Scientist: The target is the bacilliredoxin SAR1441 from Staphylococcus aureus: MNAYDAYMKEIAQQMRGELTQNGFTSLETSEEVSEYMNQVNADDTTFVVINSTCGCAAGLARPAAVAVATQNEHRPTNTVTVFAGQDKEATATMREFIQQVPSSPSYALFKGRDLVYFMPREFIEGRDINDIAMDLKDAFDENCK

The starting binder is a 118-residue nanobody: EVQLVESGGGLVQPGRSLTLSCAASGFTFTSFAMGWYRQAPGKQRELVAAIFRENTLYADSVKGRFTISRDNAKNSIYLQMNSLRPEDTALYYCAALKGRDFVKPDYWGQGTQVTVSS

This is the structural model for those sequences.
């Protein structure tokens, strides 16, 4: 592993840590994604963060997701993440469950196997973080009661 | 009462253009993302394009051919459809998305038919 690859791997681990230290399960292989998603119960809600190295993930998508997932009264049963660009096969497999236009960062919320909420990067970028958090709060309040 | 009224559909030849319009009323237009969806016979309804403020999103099948735009003064969105193909034939719906939620739009129009045929 050359010095550039080691540096990028360390940066990615810090970005994973922003989610995993706050209760998110990092799914890093196609098999992990499939096994996780196939074992959820029909009444379980699963919040998925498609993680990314981009600035809007760092400044907006991860902080907003963490704030709502840890502080909202109504919370999903499961919180998981896949890292676009870092864990390419895991991300592709999760996108087969989501079946929306590929986008990173993005948010998905499932009830059982049914997608019930999706917000793409294009509607995260350039926003006030509190407005993003309020959209997520409304999605959790509607779907996770 | 919320209303989304689509117009501009019709029968056109392949390679030609159409502009769809959607006039919205009954809600605070600027606080919603807006989108165009379509449903071809025997298929599921699918996203075509969406817009919130300056940000736009397109389905891969229409990227480069279709352009969504928004006029907040007229509470309207538009879809410019260029280089139309037979597979673009569908009922086109305007949708309003309060939570930026692409799965469950809050409001739908009744749809306008676009038919692309020789």
């Amino acid at each position: 592993m050359n010095a550039y690859d080691a540096y990028m791997k360390e940066i990615a681990q810090q970005m994973r840590g922003e989610l995993t230290q706050n209760g998110f399960t990092s799914l890093e292989t196609s098999e992990e994604v499939s096994e996780y998603m196939n074992q959820v119960n029909a009444d379980d809600t699963t919040f998925v963060v498609i993680n990314s190295t981009c600035g809007c993930a760092a400044g907006l998508a991860r902080p907003a997701a963490v704030a709502v997932a840890t502080q909202n009264e109504h919370r999903p049963t499961n919180t998981v993440t896949v890292f676009a660009g870092q864990d390419k096969e895991a991300t592709a497999t999760m996108r087969e469950f989501i079946q929306q236009v590929p986008s990173s960062p993005s948010y998905a919320l499932f009830k059982g196997r049914d997608l019930v909420y999706f917000m793409p990067r294009e509607f995260i970028e350039g926003r006030d973080i509190n407005d993003i958090a309020m959209d997520l709060k409304d999605a959790f309040d509607e779907n996770c009661k | 009462e919320v209303q989304l009224v689509e117009s501009g559909g019709g029968l056109v030849q392949p390679g030609r253009s159409l502009t769809l319009s959607c006039a919205a009323s009954g809600f605070t237009f600027t606080s919603f993302a807006m989108g165009w969806y379509r449903q071809a016979p025997g298929k599921q309804r699918e996203l075509v394009a969406a817009i919130f403020r300056e940000n736009t999103l397109y389905a891969d099948s229409v990227k480069g051919r279709f352009t969504i735009s928004r006029d907040n003064a007229k509470n309207s969105i538009y879809l410019q459809m260029n280089s139309l193909r037979p597979e673009d034939t569908a009922l086109y719906y305007c949708a309003a998305l309060k939570g930026r939620d692409f799965v469950k739009p809050d409001y739908w129009g009744q749809g306008t038919q676009v038919t692309v045929s020789s």

How does it sit on the target?

Colleague: All structures and binding effects here are predictions; none of these binders has been made or assayed. Numbering is sequential along each chain, without an antibody scheme.

Binder A33 in CDR1, A50 and F52 in CDR2, and R100 and F102 in CDR3 gather around target loop residue F123. Binder N55 hydrogen-bonds to the backbone of target E122 and E125. CDR3 also follows the target strand from L115 to M119, while its R100 and K104 form salt bridges with target helix residues D135 and E142. This design is our first reference.

Scientist: If the reference acquires T56->A + K104->R, which way does binding move?

Colleague: Probably nowhere; the prediction stays flat. Binder position 56 only grazes target E122 either way. R104 keeps lysine's charge and its links to target E142 and N143, trading packing on V116 for a hydrogen bond to its backbone. The reference stays.

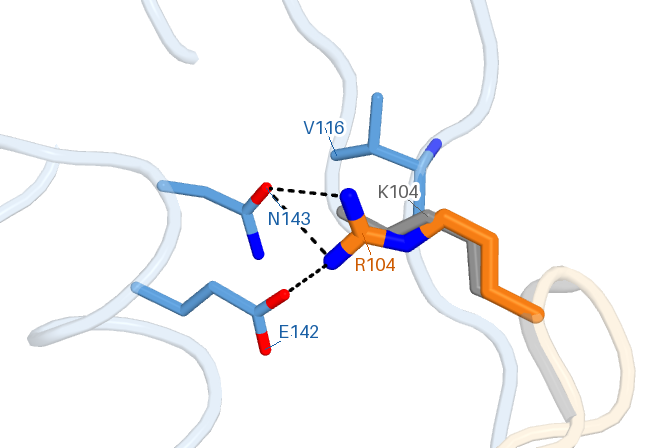
K104->R, with the old side chain gray, the new one orange, and target V116, E142 and N143 blue. Here and below, any dashes link polar atoms that lie close in one sampled model; the text counts only contacts that most of the models share.

Scientist: Evaluate L57->H + F102->W: better binder, worse, or equivalent?

Colleague: Probably worse, as modelled. In CDR2, H57 gains a hydrogen bond to target E122 but loses P120. The larger W102 additionally reaches target Q100 and V101, yet binder A50 leaves target F123 and binder K104 loses both polar links. The added bulk may unsettle the fit.

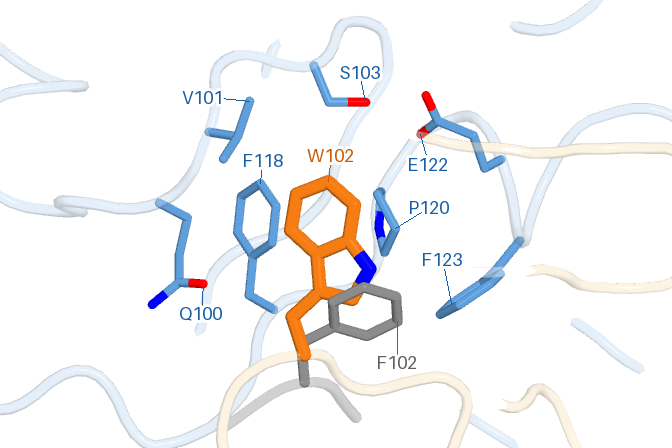
F102->W among target Q100, V101, F118, P120 and F123.

Scientist: Is R100->Y + V103->L better, worse, or the same as the reference?

Colleague: Far worse, in the prediction. R100 packs against target M119 and F123 and pairs with D135, while V103 lies along target L115 through F118. In the variant the binder shifts, leaving Y100 on target Y117 and F118, and L103 on Q99. Binder A33 and A50 both lose target F123.

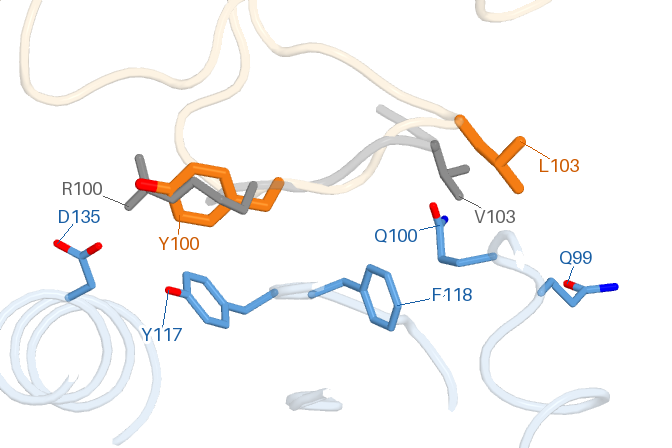
R100->Y + V103->L near target Q99, Y117, F118 and D135, with the old binder overlaid on the new pose.

Scientist: Suppose the reference takes K104->R alone. Where does binding go?

Colleague: It is expected to stay level. Arginine retains target V116 and N143 but lacks the E142 salt bridge. Elsewhere, binder R53 pairs with target D131 while approaching the like-charged R127. These gains and losses may cancel.

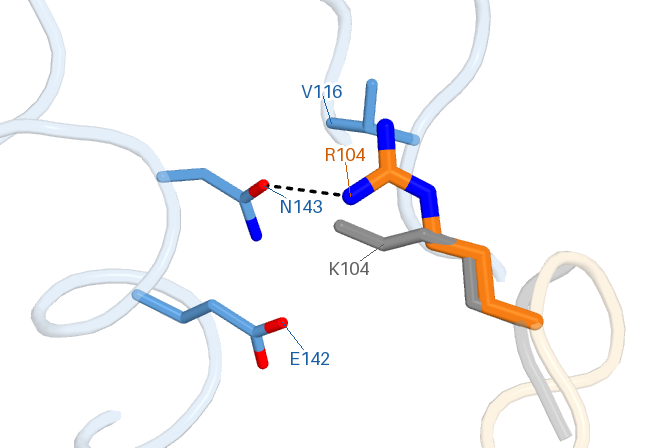
K104->R beside target V116, E142 and N143.

Scientist: How does F52->R rate: better, worse, or equivalent?

Colleague: A far worse binder, by prediction. The CDR2 phenylalanine rests against target F123 and R127. Arginine would remove that ring and bring positive charge near R127, but the variant has no reliable pose to check that explanation against.

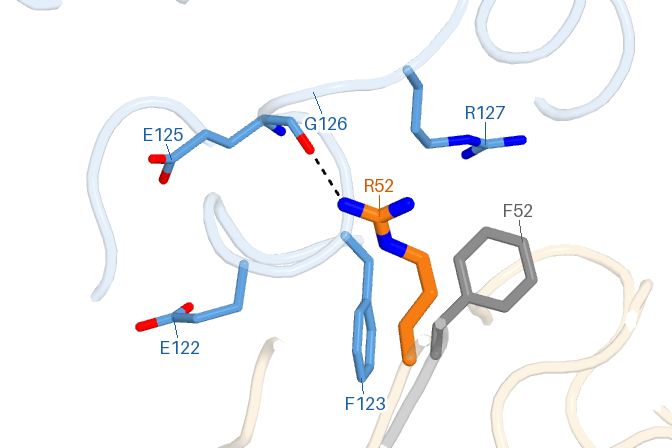
F52->R with target E122, F123 and R127.

Scientist: And is F52->I better, worse, or the same?

Colleague: Predicted to be far worse, again without a dependable pose. Hydrophobicity alone seems insufficient: branched isoleucine presumably cannot replace a flat aromatic face against target F123 and R127.

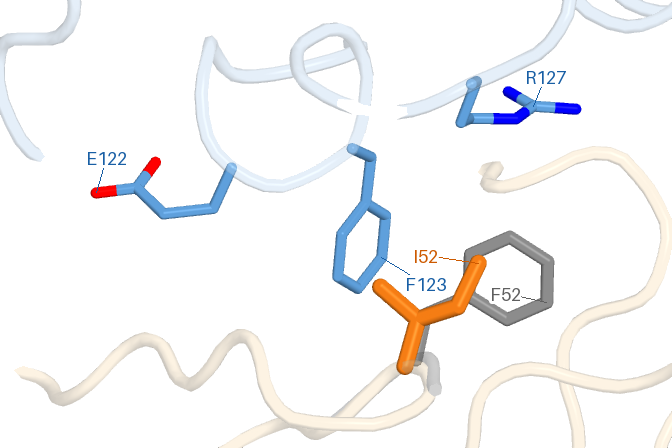
F52->I with target E122, F123 and R127.

Scientist: With L57->V + K104->R, which direction would binding take?

Colleague: Upward, the prediction says, and this becomes the reference. The shorter V57 keeps target V101 and E122 while giving up P120. R104 hydrogen-bonds to the target V116 backbone and retains E142 and N143. Since K104->R alone is neutral, I infer that valine matters, by itself or together with arginine.

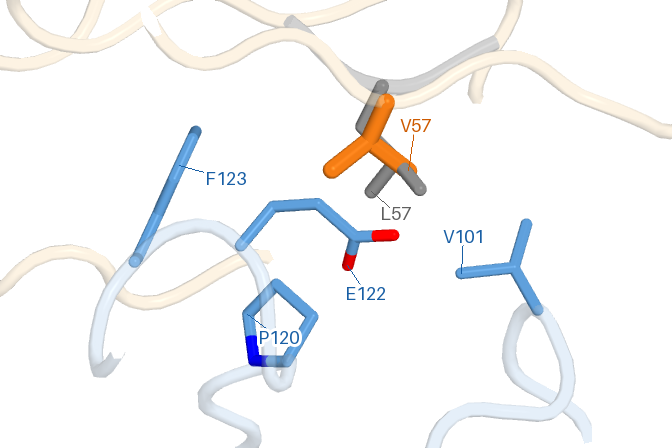
L57->V near target V101, P120, E122 and F123.

Scientist: Assess R100->G: better, worse, or equivalent?

Colleague: Worse in predicted binding. Without a side chain, position 100 loses its salt bridge to target D135 and its packing against M119 and F123. Binder D101 and F102 also lose some contact with target F118, perhaps because glycine loosens the loop.

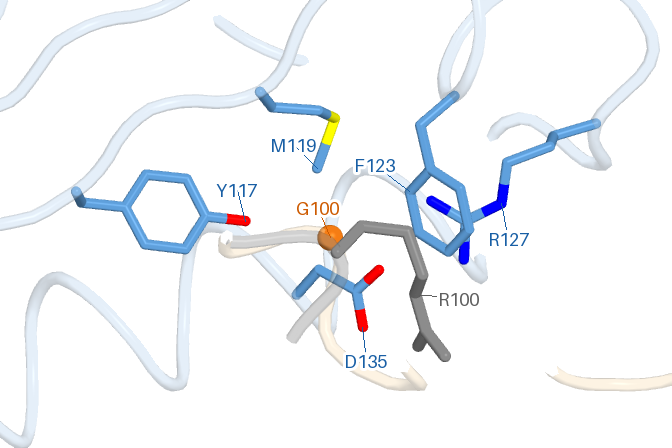
R100->G with target M119, F123, R127 and D135.

Scientist: Does G99->T + F102->L come out better, worse, or the same?

Colleague: Better, as computed, so both CDR3 substitutions carry forward. T99 keeps the backbone hydrogen bond to target Y117 and adds packing against Y117, D135 and D138. L102 preserves the backbone pairing with target F118 and the contacts with F118, P120 and F123. Threonine may fill space and steady the loop, though neither substitution is isolated.

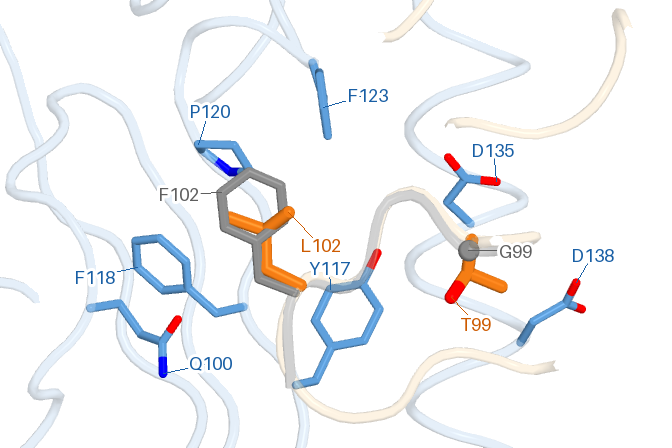
G99->T + F102->L among target Y117, F118, P120, F123, D135 and D138.

Scientist: If this reference acquires T99->N + R104->N, how does binding move?

Colleague: Most likely downward, going by the prediction. The binder repositions: N99 meets target Q100 and F118 instead of Y117, D135 and D138, and position 104 leaves target V116 to merely brush V101. Binder R53 gains salt bridges to target D135 and D138, apparently too little compensation when binder A33 and A50 also lose target F123.

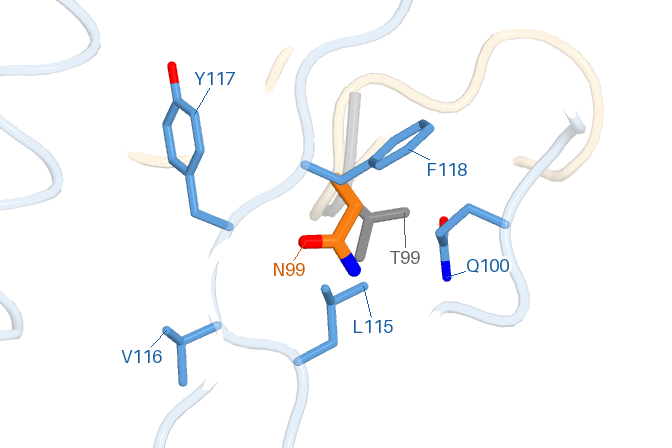
T99->N near target Q100, Y117 and F118, with the old binder overlaid on the new pose.

Scientist: Evaluate R100->Y + D101->M: stronger, weaker, or equivalent?

Colleague: Far weaker, as modelled. Y100 offers target D135 a hydrogen bond in place of a salt bridge. D101 lies against target Y117 and hydrogen-bonds to the F118 backbone; nonpolar methionine instead meets target Q100 and L115 in a shifted pose. Binder T99 loses its bond to target Y117 too.

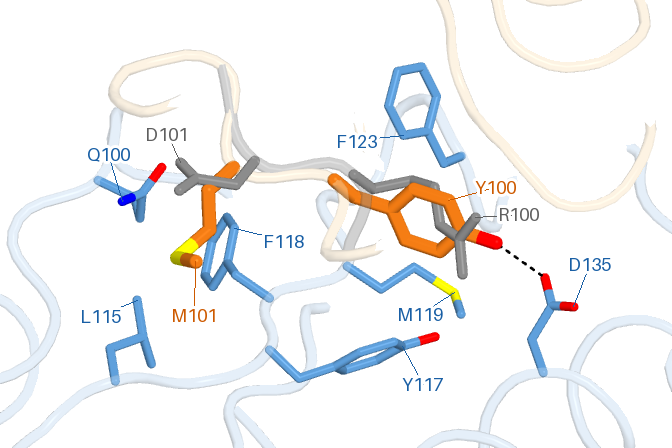
R100->Y + D101->M near target Q100, L115, F118 and D135, with the old binder overlaid on the new pose.

Scientist: Is T99->I + D101->L better, worse, or the same as the reference?

Colleague: Far worse by prediction, with no trustworthy pose. Both original residues sit against target Y117, and both replacements lack side-chain hydrogen-bonding groups. Losing aspartate's bond to the target F118 backbone is a plausible cause, but the two effects cannot be separated.

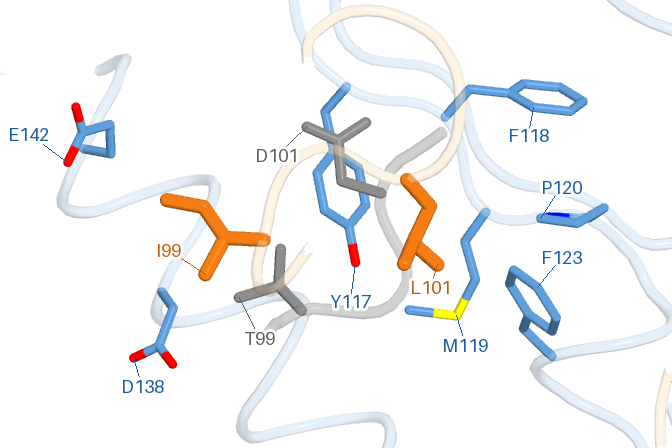
T99->I + D101->L with target Y117, F118 and D138.

Scientist: Which way would T99->Y + V103->M send binding?

Colleague: The computed direction is down. The pose changes, with bulky Y99 occupying the target L115 to F118 stretch that binder V103 normally covers, and M103 moving to target V101. Binder A50 loses target F123, and binder F52 loses target R127. Tyrosine may be too large for threonine's place.

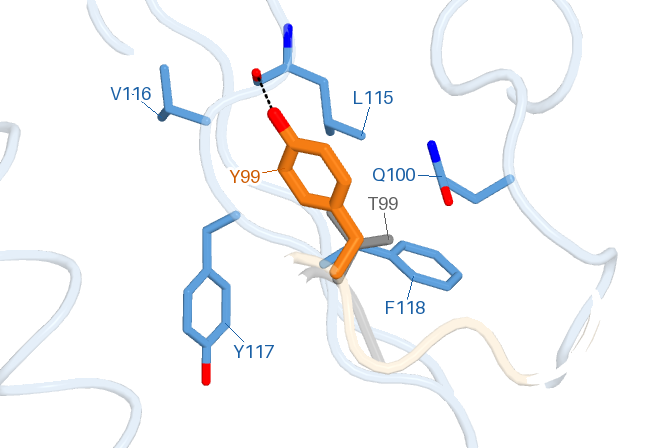
T99->Y beside target Q100 and L115 through F118, with the old binder overlaid on the new pose.

Scientist: Judge I51->L + F52->Y: better, worse, or equivalent?

Colleague: Equivalent in the prediction, so neither is kept. Binder position 51 hardly reaches target F123 with either side chain. Y52 holds target F123 and R127 as phenylalanine does, which, beside the arginine and isoleucine variants, suggests that this position needs an aromatic ring.

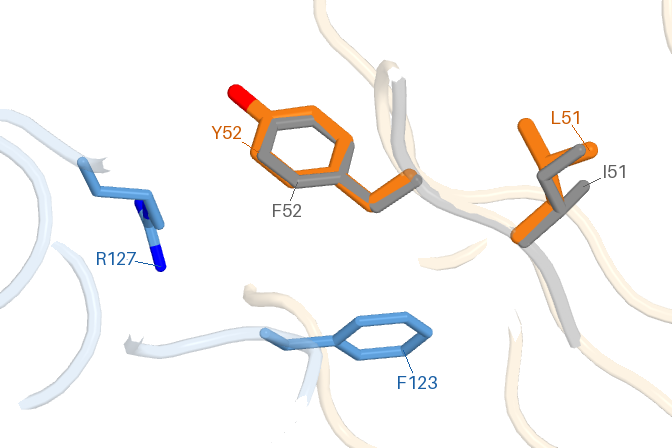
I51->L + F52->Y beside target F123 and R127.

Scientist: Would R100->F + V103->I be better, worse, or the same?

Colleague: Expected to be worse. F100 retains packing against target M119, F123 and R127 but cannot form the D135 salt bridge. I103 keeps valine's strand contacts and adds target Q100, while binder T99 loses packing against target Y117. The missing charge fits the other position 100 variants, although isoleucine may contribute.

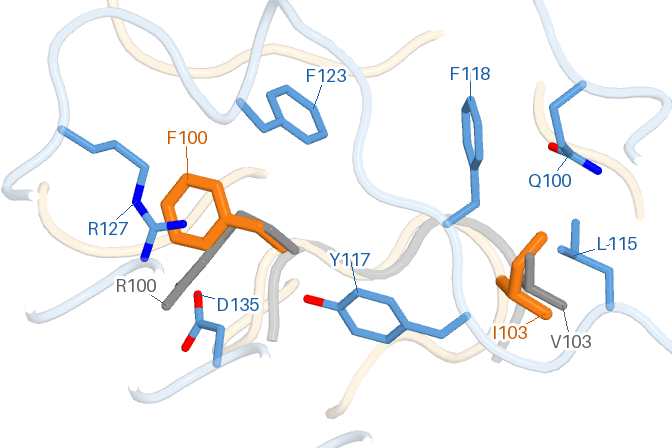
R100->F + V103->I among target Q100, L115, F123, R127 and D135.

Scientist: Suppose the reference takes only T56->A. Where does binding go?

Colleague: Slightly upward in the prediction, making this the reference. Both side chains at this CDR2 position only skim target E122, so the contacts do not explain the gain.

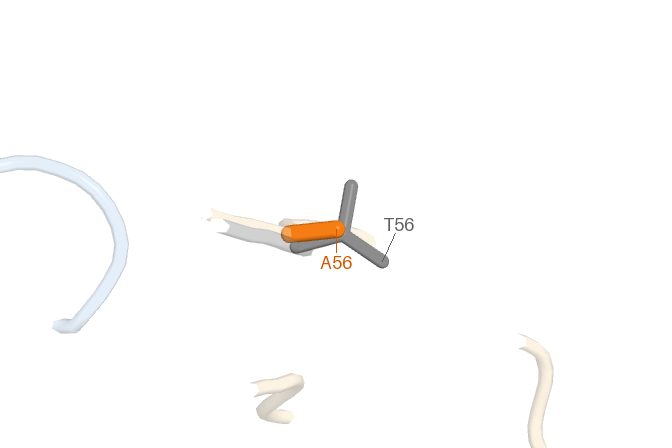
T56->A, with no target residue close enough to be drawn.

Scientist: Evaluate A50->I + I51->A: better, worse, or equivalent?

Colleague: Far worse, as computed. I50 still meets target F123, while A51 loses even isoleucine's marginal contact with it. Over in CDR3, T99 loses packing against target Y117 and D135, and R100 against M119. Crowding at 50 or weaker internal support at 51 could be responsible.

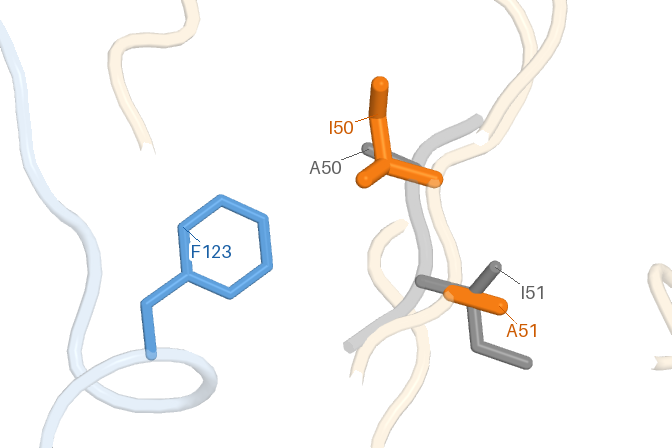
A50->I + I51->A beside target F123.

Scientist: Is A50->F + R100->Q better, worse, or the same?

Colleague: Predicted to be far worse. F50 spreads from target F123 onto P120 and E122, but neutral Q100 keeps only F123 and loses the D135 salt bridge. The hydrogen bonds from binder N55 to target E122 and from binder T99 to target Y117 also disappear. Extra bulk and lost charge may both hurt.

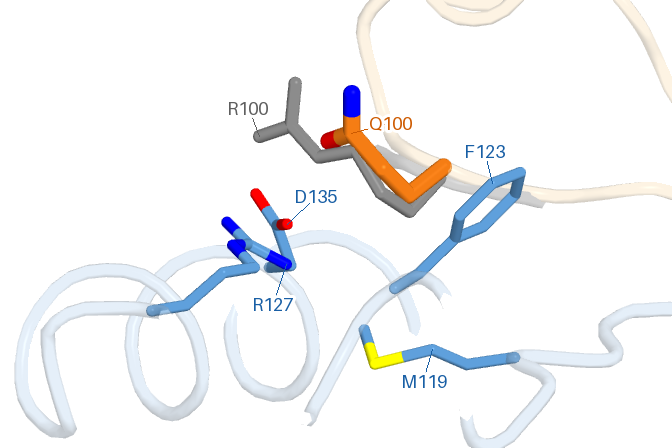
R100->Q with target M119, F123, R127 and D135.

Scientist: Which variant ranks highest overall?

Colleague: The one carrying T56->A + L57->V + G99->T + F102->L + K104->R. It is predicted to bind far better than the start, with a confidently modelled interface.

Its sequence is: EVQLVESGGGLVQPGRSLTLSCAASGFTFTSFAMGWYRQAPGKQRELVAAIFRENAVYADSVKGRFTISRDNAKNSIYLQMNSLRPEDTALYYCAALKTRDLVRPDYWGQGTQVTVSS

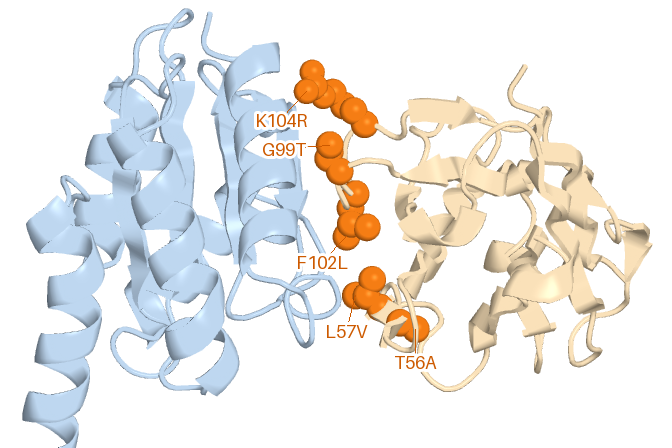
The final complex, with the target pale blue, the binder pale orange, and side chains that differ from the start as orange spheres.

Scientist: So what does this target want from a binder?

Colleague: The predictions favor a close fit around target F123, supplied by small binder residues at 33 and 50, an aromatic ring at 52, arginine at 100 and leucine at 102. That arginine also pairs with target D135, and every variant replacing it fares worse. Nearby, binder N55 bonds to the target E122 backbone, and compact V57 sits against target V101 and E122.

Along the target strand, they favor binder T99 against target Y117, hydrogen bonds from binder D101 and the backbone of 102 to the target F118 backbone, and valine at 103. Lysine or arginine serves at binder 104, reaching target V116 and N143.

They argue against a nonaromatic residue at 52 or an uncharged one at 100. Less certainly, because the evidence comes from paired substitutions, they also disfavor enlarging 50 or 103, putting tryptophan at 102 or anything larger than threonine at 99, and making 101 hydrophobic. New contacts are seldom predicted to pay when they cost the hold on target F123 or the strand beside it.